# Fitting an antibody to the ubiquinol-cytochrome C reductase iron-sulfur subunit

How does an antibody grip a surface where charged side chains, hydrophobic patches and exposed backbone lie side by side? Covering a greasy patch is usually favorable, but a polar group that loses its water needs a new partner. That is the problem posed by this site, a set of loops and strands on a bacterial ubiquinol-cytochrome C reductase iron-sulfur subunit.

Target sequence: MGLKTVVYFLPRPPKKVFVKAEELPPAGTLKVKEEFFMVRPSDGHLRILSRRCPHLGCTVNYSSGEDLFICPCHQSRFALTGAYLSGPAKKDLVKIKWEKVEGGIILEIPG

Starting antibody Fv: VH: QVQLVQSGAEVKKPGASVKVSCKASGYTFKAWPINWVRQAPRQGLEWMGMIDPTDGDTRYAQKFKDRVTMTRDTSTSTVYMELSSLRSEDTAVYYCAREEVLRRVVPTPAYWGQGTLVTVSS VL: DIVMTQTPLSLSVTPGQPASISCRSSESLLASDGGSFLYWYLHKPGQPPQLLIYLASNRASGVPDRFSGSGSGTDFTLKISRVEAEDVGVYYCMQNKKSPYTFGGGTKVEIK

A model of the two together, with the target as the first chain:
Amino acid sequence: MGLKTVVYFLPRPPKKVFVKAEELPPAGTLKVKEEFFMVRPSDGHLRILSRRCPHLGCTVNYSSGEDLFICPCHQSRFALTGAYLSGPAKKDLVKIKWEKVEGGIILEIPG
Amino acid sequence: QVQLVQSGAEVKKPGASVKVSCKASGYTFKAWPINWVRQAPRQGLEWMGMIDPTDGDTRYAQKFKDRVTMTRDTSTSTVYMELSSLRSEDTAVYYCAREEVLRRVVPTPAYWGQGTLVTVSS
Amino acid sequence: DIVMTQTPLSLSVTPGQPASISCRSSESLLASDGGSFLYWYLHKPGQPPQLLIYLASNRASGVPDRFSGSGSGTDFTLKISRVEAEDVGVYYCMQNKKSPYTFGGGTKVEIK
């Protein structure tokens, strides 16, 4: 158990992030941001998922070849809904709540 | 292999409710949303809504949103569609259909249950 | 809601002859990758609907190559190059660009 395990368990303050309406993904696409995925299966259906792997906090990546989210550290795999599929994470990706506001959305990335 | 098995046919009176079940097998249940589609006699297919089993999030067609409730039970890999205040025009075959992402993030209803006939008559 | 209009309402086809079904949407179904949010289903009597074509032109797994989809934006066509007895049923186009997902009115295909 190293420093990475300890960092994963430490509380962090939540932060609010504004995303401009024009930066939202078009229907049928996704965008990868520094800390979250924005997945938009259709107009009016937006899903925002934390890129922090529940295992040890590594940043999860999108694999376009497999259409999955895959953690590079220990190969945990997640569906595009964020649901855990396999690997040591054993938990779903965190779904980030968001609210529509003038000019875009505000979301809160948990600590 | 993906399989969706629905509950049996039902006969209901106007004003009653019906709850149709759809048991999934052959895949990671939470990973794929389930749609509900119906077909009334001599009519086309009509989408009612969908549920994401990961967290139970739902989207309903406006026509049904005041009368439909979709739920899931992850311990039994089962989704439910409940339609209340039944009318004779709700007589239809009700299908559950699992989404598949065949290309990128675009979901497509691809694996269908066998259908459940619901008959609403006095 | 996006309205999906299919023509014709029915076809009676001599076995081995081609068939063509048209679908028109009230709004563009264009996706960012150049495909369209357009799907074709076959609903045979006594069976659940079967996906034939996804994103306008891609055949689903196990679908014979006599089925092909074409079109983009608002105008789409399903073609069956040689109709066989097993192709009998009602064909539906469907869009999932916007909620609610909507189907065309269907085209019944019969063998003469």
């Amino acid at each position: 158990m190293g420093l990475k395990t300890v960092v994963y368990f430490l509380p962090r303050p939540p932060k609010k992030v504004f995303v401009k309406a024009e930066e939202l993904p078009p229907a049928g696409t996704l965008k990868v941001k520094e800390e979250f995925f924005m997945v938009r299966p259709s107009d009016g259906h937006l899903r925002i998922l934390s890129r922090r792997c529940p295992h040890l906090g590594c940043t999860v990546n999108y694999s376009s070849g497999e259409d999955l989210f895959i953690c590079p550290c220990h190969q945990s795999r997640f569906a595009l809904t964020g649901a855990y599929l396999s690997g040591p994470a054993k938990k779903d990706l965190v779904k980030i709540k968001w609210e529509k506001v003038e000019g875009g959305i505000i979301l809160e990335i948990p600590g | 292999q993906v399989q969706l098995v629905q509950s049996g046919a039902e006969v209901k009176k106007p004003g009653a409710s019906v709850k149709v079940s759809c048991k999934a097998s052959g895949y990671t249940f939470k990973a794929w949303p389930i749609n509900w589609v119906r077909q009334a006699p001599r009519q086309g297919l009509e989408w009612m809504g969908m549920i994401d089993p990961t967290d139970g999030d739902t989207r309903y067609a406006q026509k049904f949103k005041d009368r439909v409730t979709m739920t899931r039970d992850t311990s039994t890999s089962t989704v439910y569609m409940e339609l209340s205040s039944l009318r004779s025009e709700d007589t239809a075959v009700y299908y559950c259909a699992r989404e598949e992402v065949l290309r990128r993030v675009v979901p497509t209803p691809a694996y269908w249950g066998q259908g459940t006939l619901v008959t609403v008559s006095s | 809601d996006i309205v999906m209009t299919q023509t014709p309402l029915s076809l009676s086809v001599t076995p081995g002859q081609p068939a063509s079904i048209s679908c028109r949407s009230s709004e563009s179904l264009l996706a960012s990758d150049g495909g369209s949010f357009l799907y074709w289903y076959l609903h045979k009597p006594g069976q659940p609907p079967q996906l034939l074509i996804y994103l306008a032109s891609n055949r689903a797994s196990g679908v014979p190559d006599r089925f092909s989809g074409s079109g983009s934006g608002t105008d789409f066509t399903l073609k069956i190059s040689r109709v066989e007895a097993e192709d009998v049923g009602v064909y539906y186009c469907m869009q999932n660009k916007k909620s609610p997902y909507t189907f065309g009115g269907g085209t019944k295909v019969e063998i003469k």

Every structure and binding effect here is a computer prediction, not a measurement. Antibody residues are marked HC (heavy chain) or LC (light chain), and unmarked residues belong to the target. Numbering runs sequentially along each chain. Each variant is built on the working design, the best one so far.

## The heavy-chain loops and LC CDR1

Assuming a variant with HC R103L and HC R104G were built, would it beat the starting design at binding? Probably not; it is predicted to fall far short. In CDR3, HC R103 has no stable contact and HC R104 only grazes G28 and D67, yet the variant cannot be placed reliably on the target. Those sparse contacts do not explain the loss. Removing positive charge or loosening the loop with glycine might. Both arginines stay.

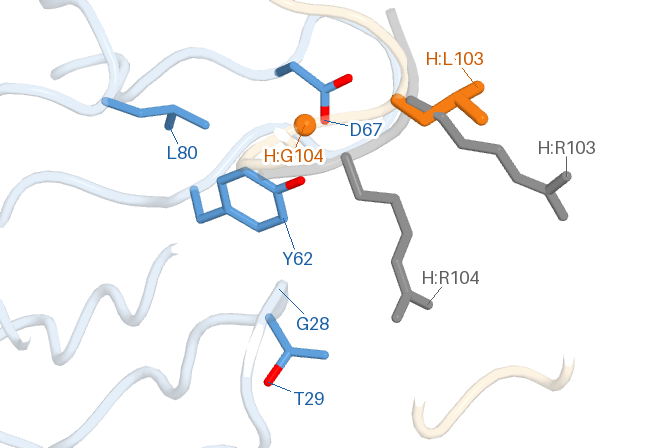
HC R103L and HC R104G near target G28, T29, Y62, D67 and L80, with old side chains gray, new ones orange and target residues blue. Here and below, any dashes link polar atoms that lie close in one sampled model; some don't hold up in repeat predictions, and the text doesn't count them.

If HC W32H were made, would binding suffer? No, it is predicted to improve. Neither tryptophan nor histidine at this CDR1 position touches the target consistently, so contacts offer no explanation. Perhaps the smaller ring lets the loop settle more favorably. HC W32H enters the working design.

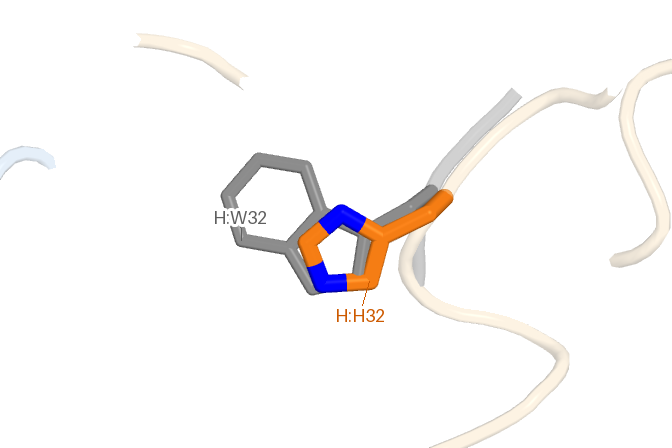
HC W32H, with no target residue close enough to draw.

Does pairing HC T28L with HC A31F tend to improve or spoil binding? It is predicted to spoil it badly. In the working design, HC T28 rests against L85, while HC A31, also in CDR1, brushes A79, T81, A83 and L85. The variant has no dependable binding pose. A phenyl ring may not fit where a methyl group sat, though either replacement could be responsible. Neither is kept.

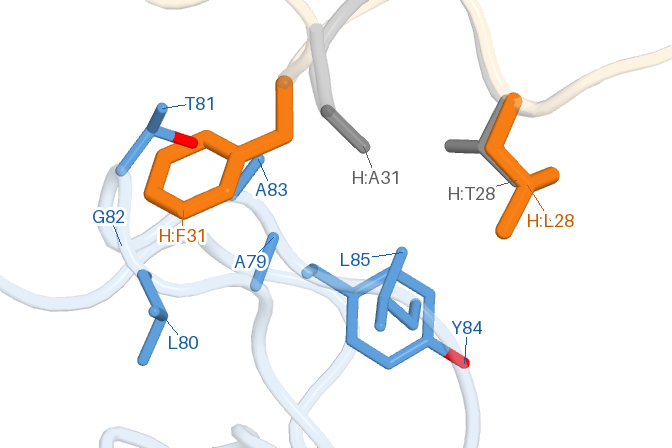
HC T28L and HC A31F laid onto the earlier design's pose, beside target A79 through L85.

Suppose we introduce HC T54H and LC F37I: what happens to binding? Predicted binding drops sharply. HC T54 in CDR2 hydrogen-bonds to T81, and LC F37 in CDR1 lies against A27 and G28. With both replaced, the antibody's placement becomes uncertain. Histidine may miss the hydroxyl's bonding geometry, and isoleucine lacks a flat ring to lay against the backbone. The working design stands.

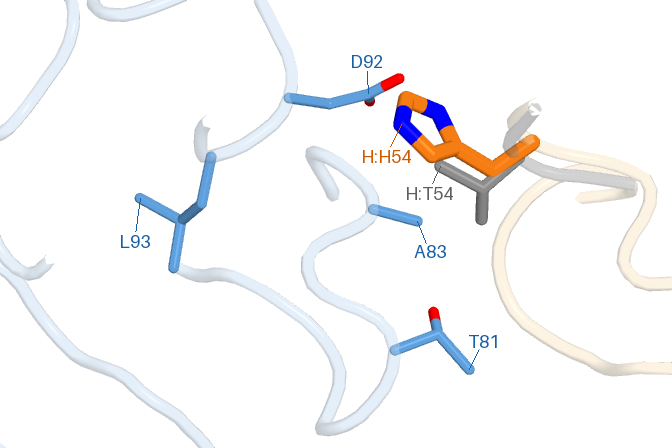
HC T54H laid onto the earlier design's pose, near target T81, A83, D92 and L93.

With HC T54H and HC R104E, does the antibody become less sticky toward the target? Yes, far less, by prediction. The threonine that bonds to T81 is gone, as is the arginine that skims G28, D67 and L80, and no convincing complex emerges. Glutamate could be repelled by D67. Both variants containing HC T54H fare poorly, which casts suspicion on it, but neither tests it alone. The pair is dropped.

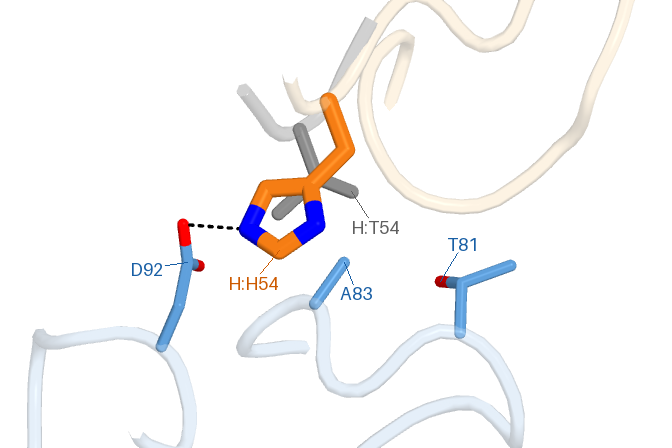
HC T54H with target T81, A83 and D92.

## HC CDR3 and the CDR2 loops

Would a variant carrying HC V105A and HC P107S outdo the working design? Most likely, yes: computed binding improves. HC V105 lies against G28, T29, L30, V39 and L80. Alanine keeps only G28 and T29, but gains a backbone-to-backbone hydrogen bond with G28. At HC 107, proline's contact with P41 gives way to a hydrogen bond from serine's backbone to S42.

Elsewhere, HC D52 forms a salt bridge with R47, HC R59 forms another with D43, and HC D57 hydrogen-bonds to H45, while LC K97 loses its backbone bond to D43. A smaller side chain and a freer backbone may let the antibody reseat, although their contributions cannot be separated. Both replacements carry forward.

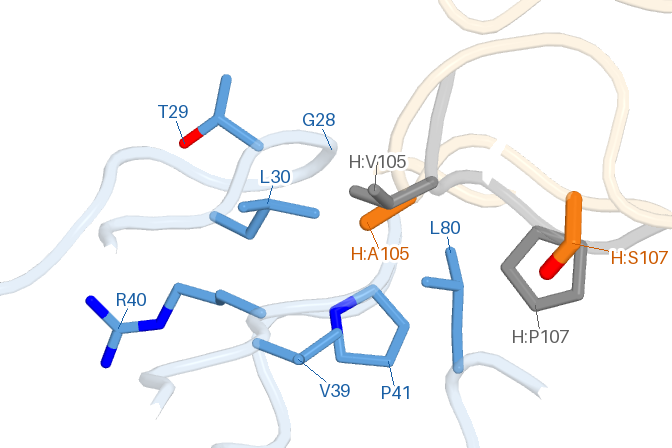
HC V105A and HC P107S with target G28, T29, L30, V39, R40, P41 and L80.

Would binding suffer if LC A60F were made? No, it is expected to hold about steady. This CDR2 position makes no lasting target contact with either side chain, so the added ring apparently has nothing to grip. Alanine stays.

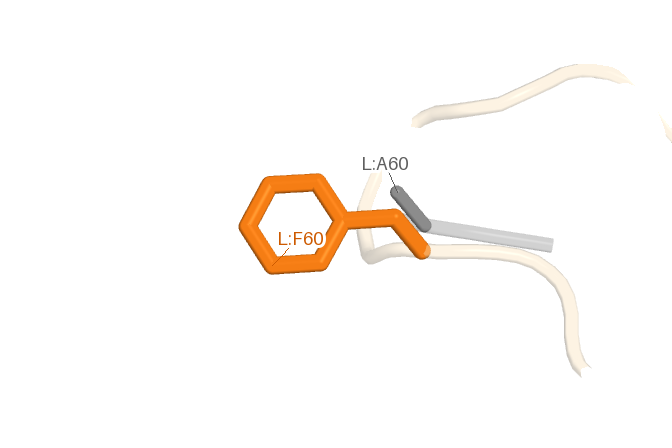
LC A60F, with no target residue within drawing distance.

Do HC D55W and HC R104W together help or harm binding? They harm it in the model. HC D55 forms a salt bridge with K95; tryptophan instead spreads over D92, L93, V94 and K95 and hydrogen-bonds to the T81 backbone. HC R104 bonds to the L30 backbone and, through its own backbone, to D67; tryptophan there simply leans on T29. The bond from HC D57 to H45 also disappears. The added bulk seems a poor exchange for well-matched polar interactions, and neither replacement is kept.

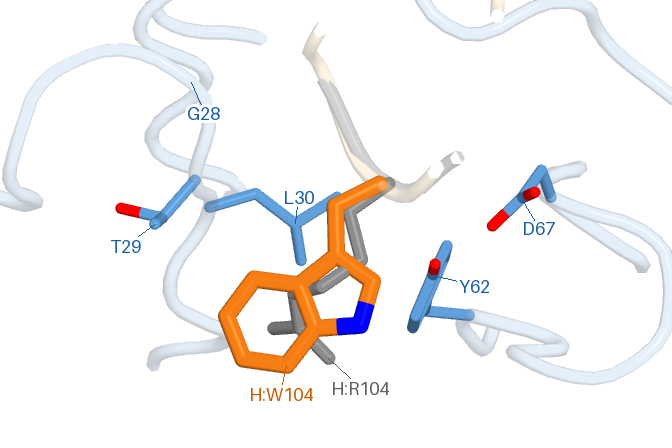
HC R104W with target G28, T29, L30, Y62 and D67.

What happens to binding if we combine HC A110V with LC A60F? Predicted binding stays put. Neither HC 110 in CDR3 nor LC 60 engages the target steadily, before or after. HC A105 gains a backbone bond with S42 while HC V101 loses contact with D67, shifts that may offset each other. The working design is unchanged.

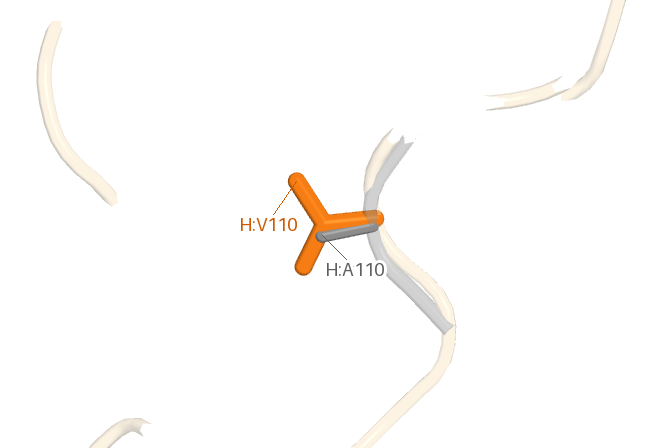
HC A110V, with no target residue near enough to show.

## LC CDR3 and the surrounding loops

Do HC P33I and LC Y101R make the antibody less sticky? No, it is predicted to become stickier. HC P33 in CDR1 sits against T81, whereas isoleucine only brushes R47. In the light chain's CDR3, LC Y101 scarcely reaches D43, but arginine forms a salt bridge with it. LC N96 also gains hydrogen bonds to S42 as HC S107 loses its own. Pairing the acidic D43 with a positive charge is a plausible source of the gain, though it is not tested alone. Both replacements join the working design.

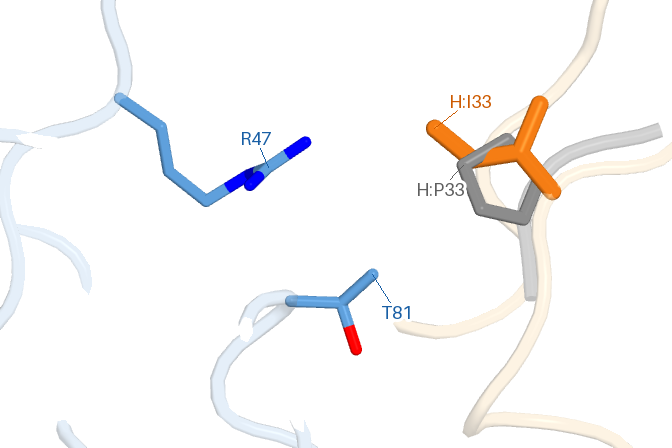
HC P33I with target R47 and T81.

If built, would a variant with HC T54I and HC R59M bind better than the working design? Probably not; they are predicted to be about even. Isoleucine trades the hydrogen bond to T81 for packing against G82, A83 and D92. Methionine, also in CDR2, gives up arginine's hydrogen bond to H45 but lies along D43, G44 and H45. Packing may compensate for the lost bonds, so the T81 bond appears dispensable here. Neither replacement is adopted.

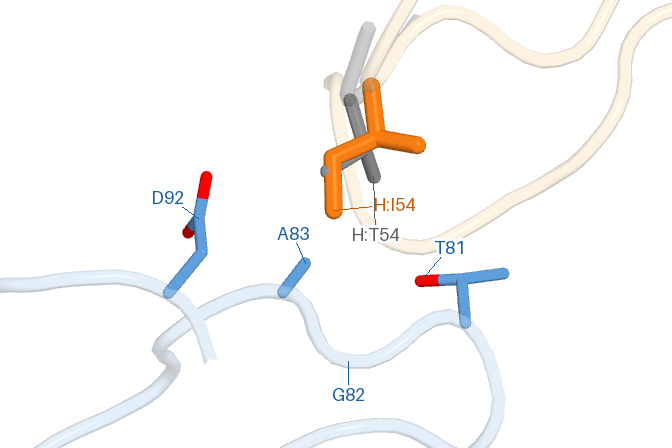
HC T54I with target T81, G82, A83 and D92.

If HC A31H and LC F37L were made, would binding suffer? Yes, severely, the model suggests. Beforehand, HC A31 lightly touches A79, T81, A83 and L85, and LC F37 rests on A27 and S42. Afterward, no trustworthy pose is found. Crowding at HC 31 and loss of the ring at LC 37 would each fit the earlier variants at these positions, but neither cause is isolated. Both replacements are discarded.

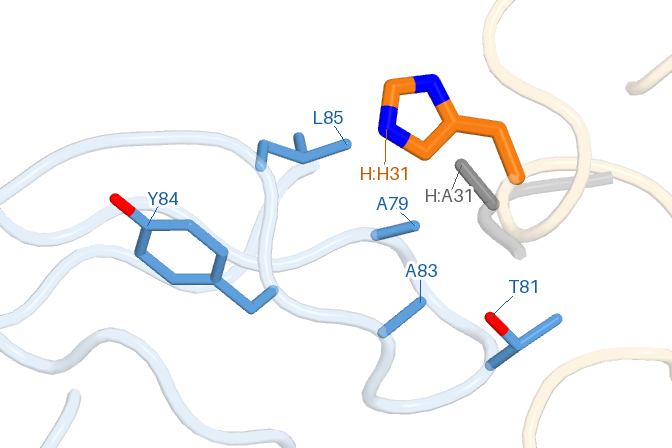
HC A31H with target A79, T81, A83, Y84 and L85.

## HC CDR3 beside target G28

Do HC A105M and HC V106I tend to improve or spoil binding? They are predicted to spoil it. Methionine keeps alanine's contacts with G28 and T29 and reaches L30, Y62 and L80, but the backbone bond to G28 is lost. HC V106 presses on G28, while isoleucine only grazes G28 and S42. HC T54 gains contact with D92. Like valine before it, methionine may hold the backbone at HC 105 too far out to bond. The pair is not kept.

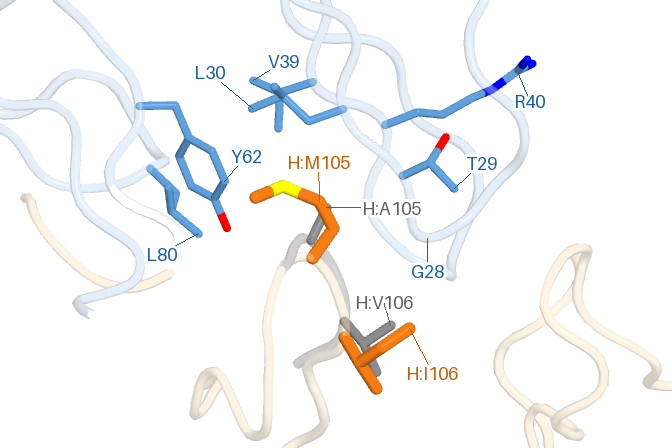
HC A105M and HC V106I with target G28, T29, L30, V39, R40, Y62 and L80.

Suppose we introduce HC R103K with HC V106I: how does binding respond? Computed binding is about the same. Lysine skims G28 and D67 as arginine does, with the same charge, and isoleucine preserves valine's packing on G28. This hints that methionine is the greater liability in the preceding variant. Neither replacement carries forward.

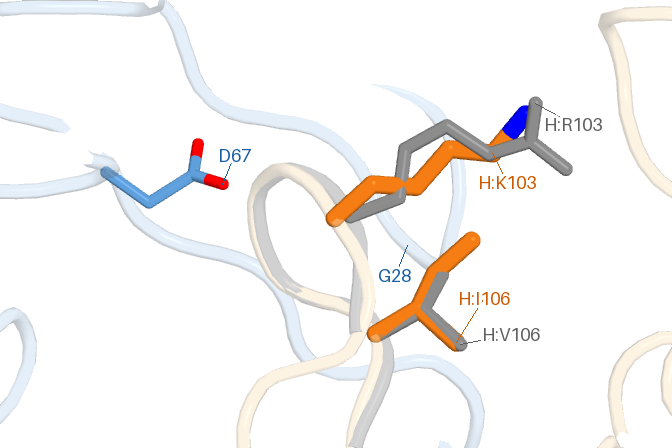
HC R103K and HC V106I with target G28 and D67.

## The whole interface

The best design carries HC W32H, HC P33I, HC V105A, HC P107S and LC Y101R. It is predicted to bind far better than the start, with a confidently modelled interface.

Final sequence: VH: QVQLVQSGAEVKKPGASVKVSCKASGYTFKAHIINWVRQAPRQGLEWMGMIDPTDGDTRYAQKFKDRVTMTRDTSTSTVYMELSSLRSEDTAVYYCAREEVLRRAVSTPAYWGQGTLVTVSS VL: DIVMTQTPLSLSVTPGQPASISCRSSESLLASDGGSFLYWYLHKPGQPPQLLIYLASNRASGVPDRFSGSGSGTDFTLKISRVEAEDVGVYYCMQNKKSPRTFGGGTKVEIK

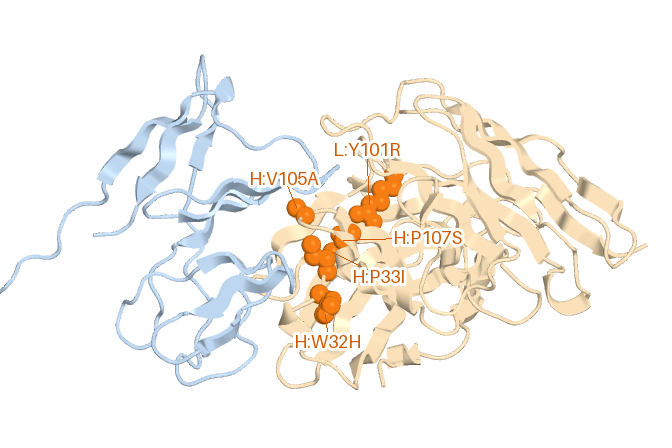
The final complex, with the target pale blue, the antibody pale orange and side chains that differ from the start as orange spheres.

The predictions favor complementary charges: HC K30 against D92, HC D52 and HC D55 against K95, and LC R101 against D43. They also favor hydrogen bonds involving backbone, with a small HC A105 meeting G28, HC R104 meeting D67, and LC N96 meeting S42 and D43. Packing comes from HC T28 on L85, HC V101 on D67, HC V106 on G28, LC S32 on P26, and the aromatic LC F37 on A27 and S42. HC T54 and HC R59 bond to T81 and H45, though isoleucine and methionine together serve about as well.

The cautions all come from paired replacements, so they remain tentative. The predictions favor avoiding large rings at HC 31, histidine at HC 54, tryptophan at HC 55 and bulk at HC 105, while preserving the ring at LC 37 and the positive charges at HC 103 and HC 104.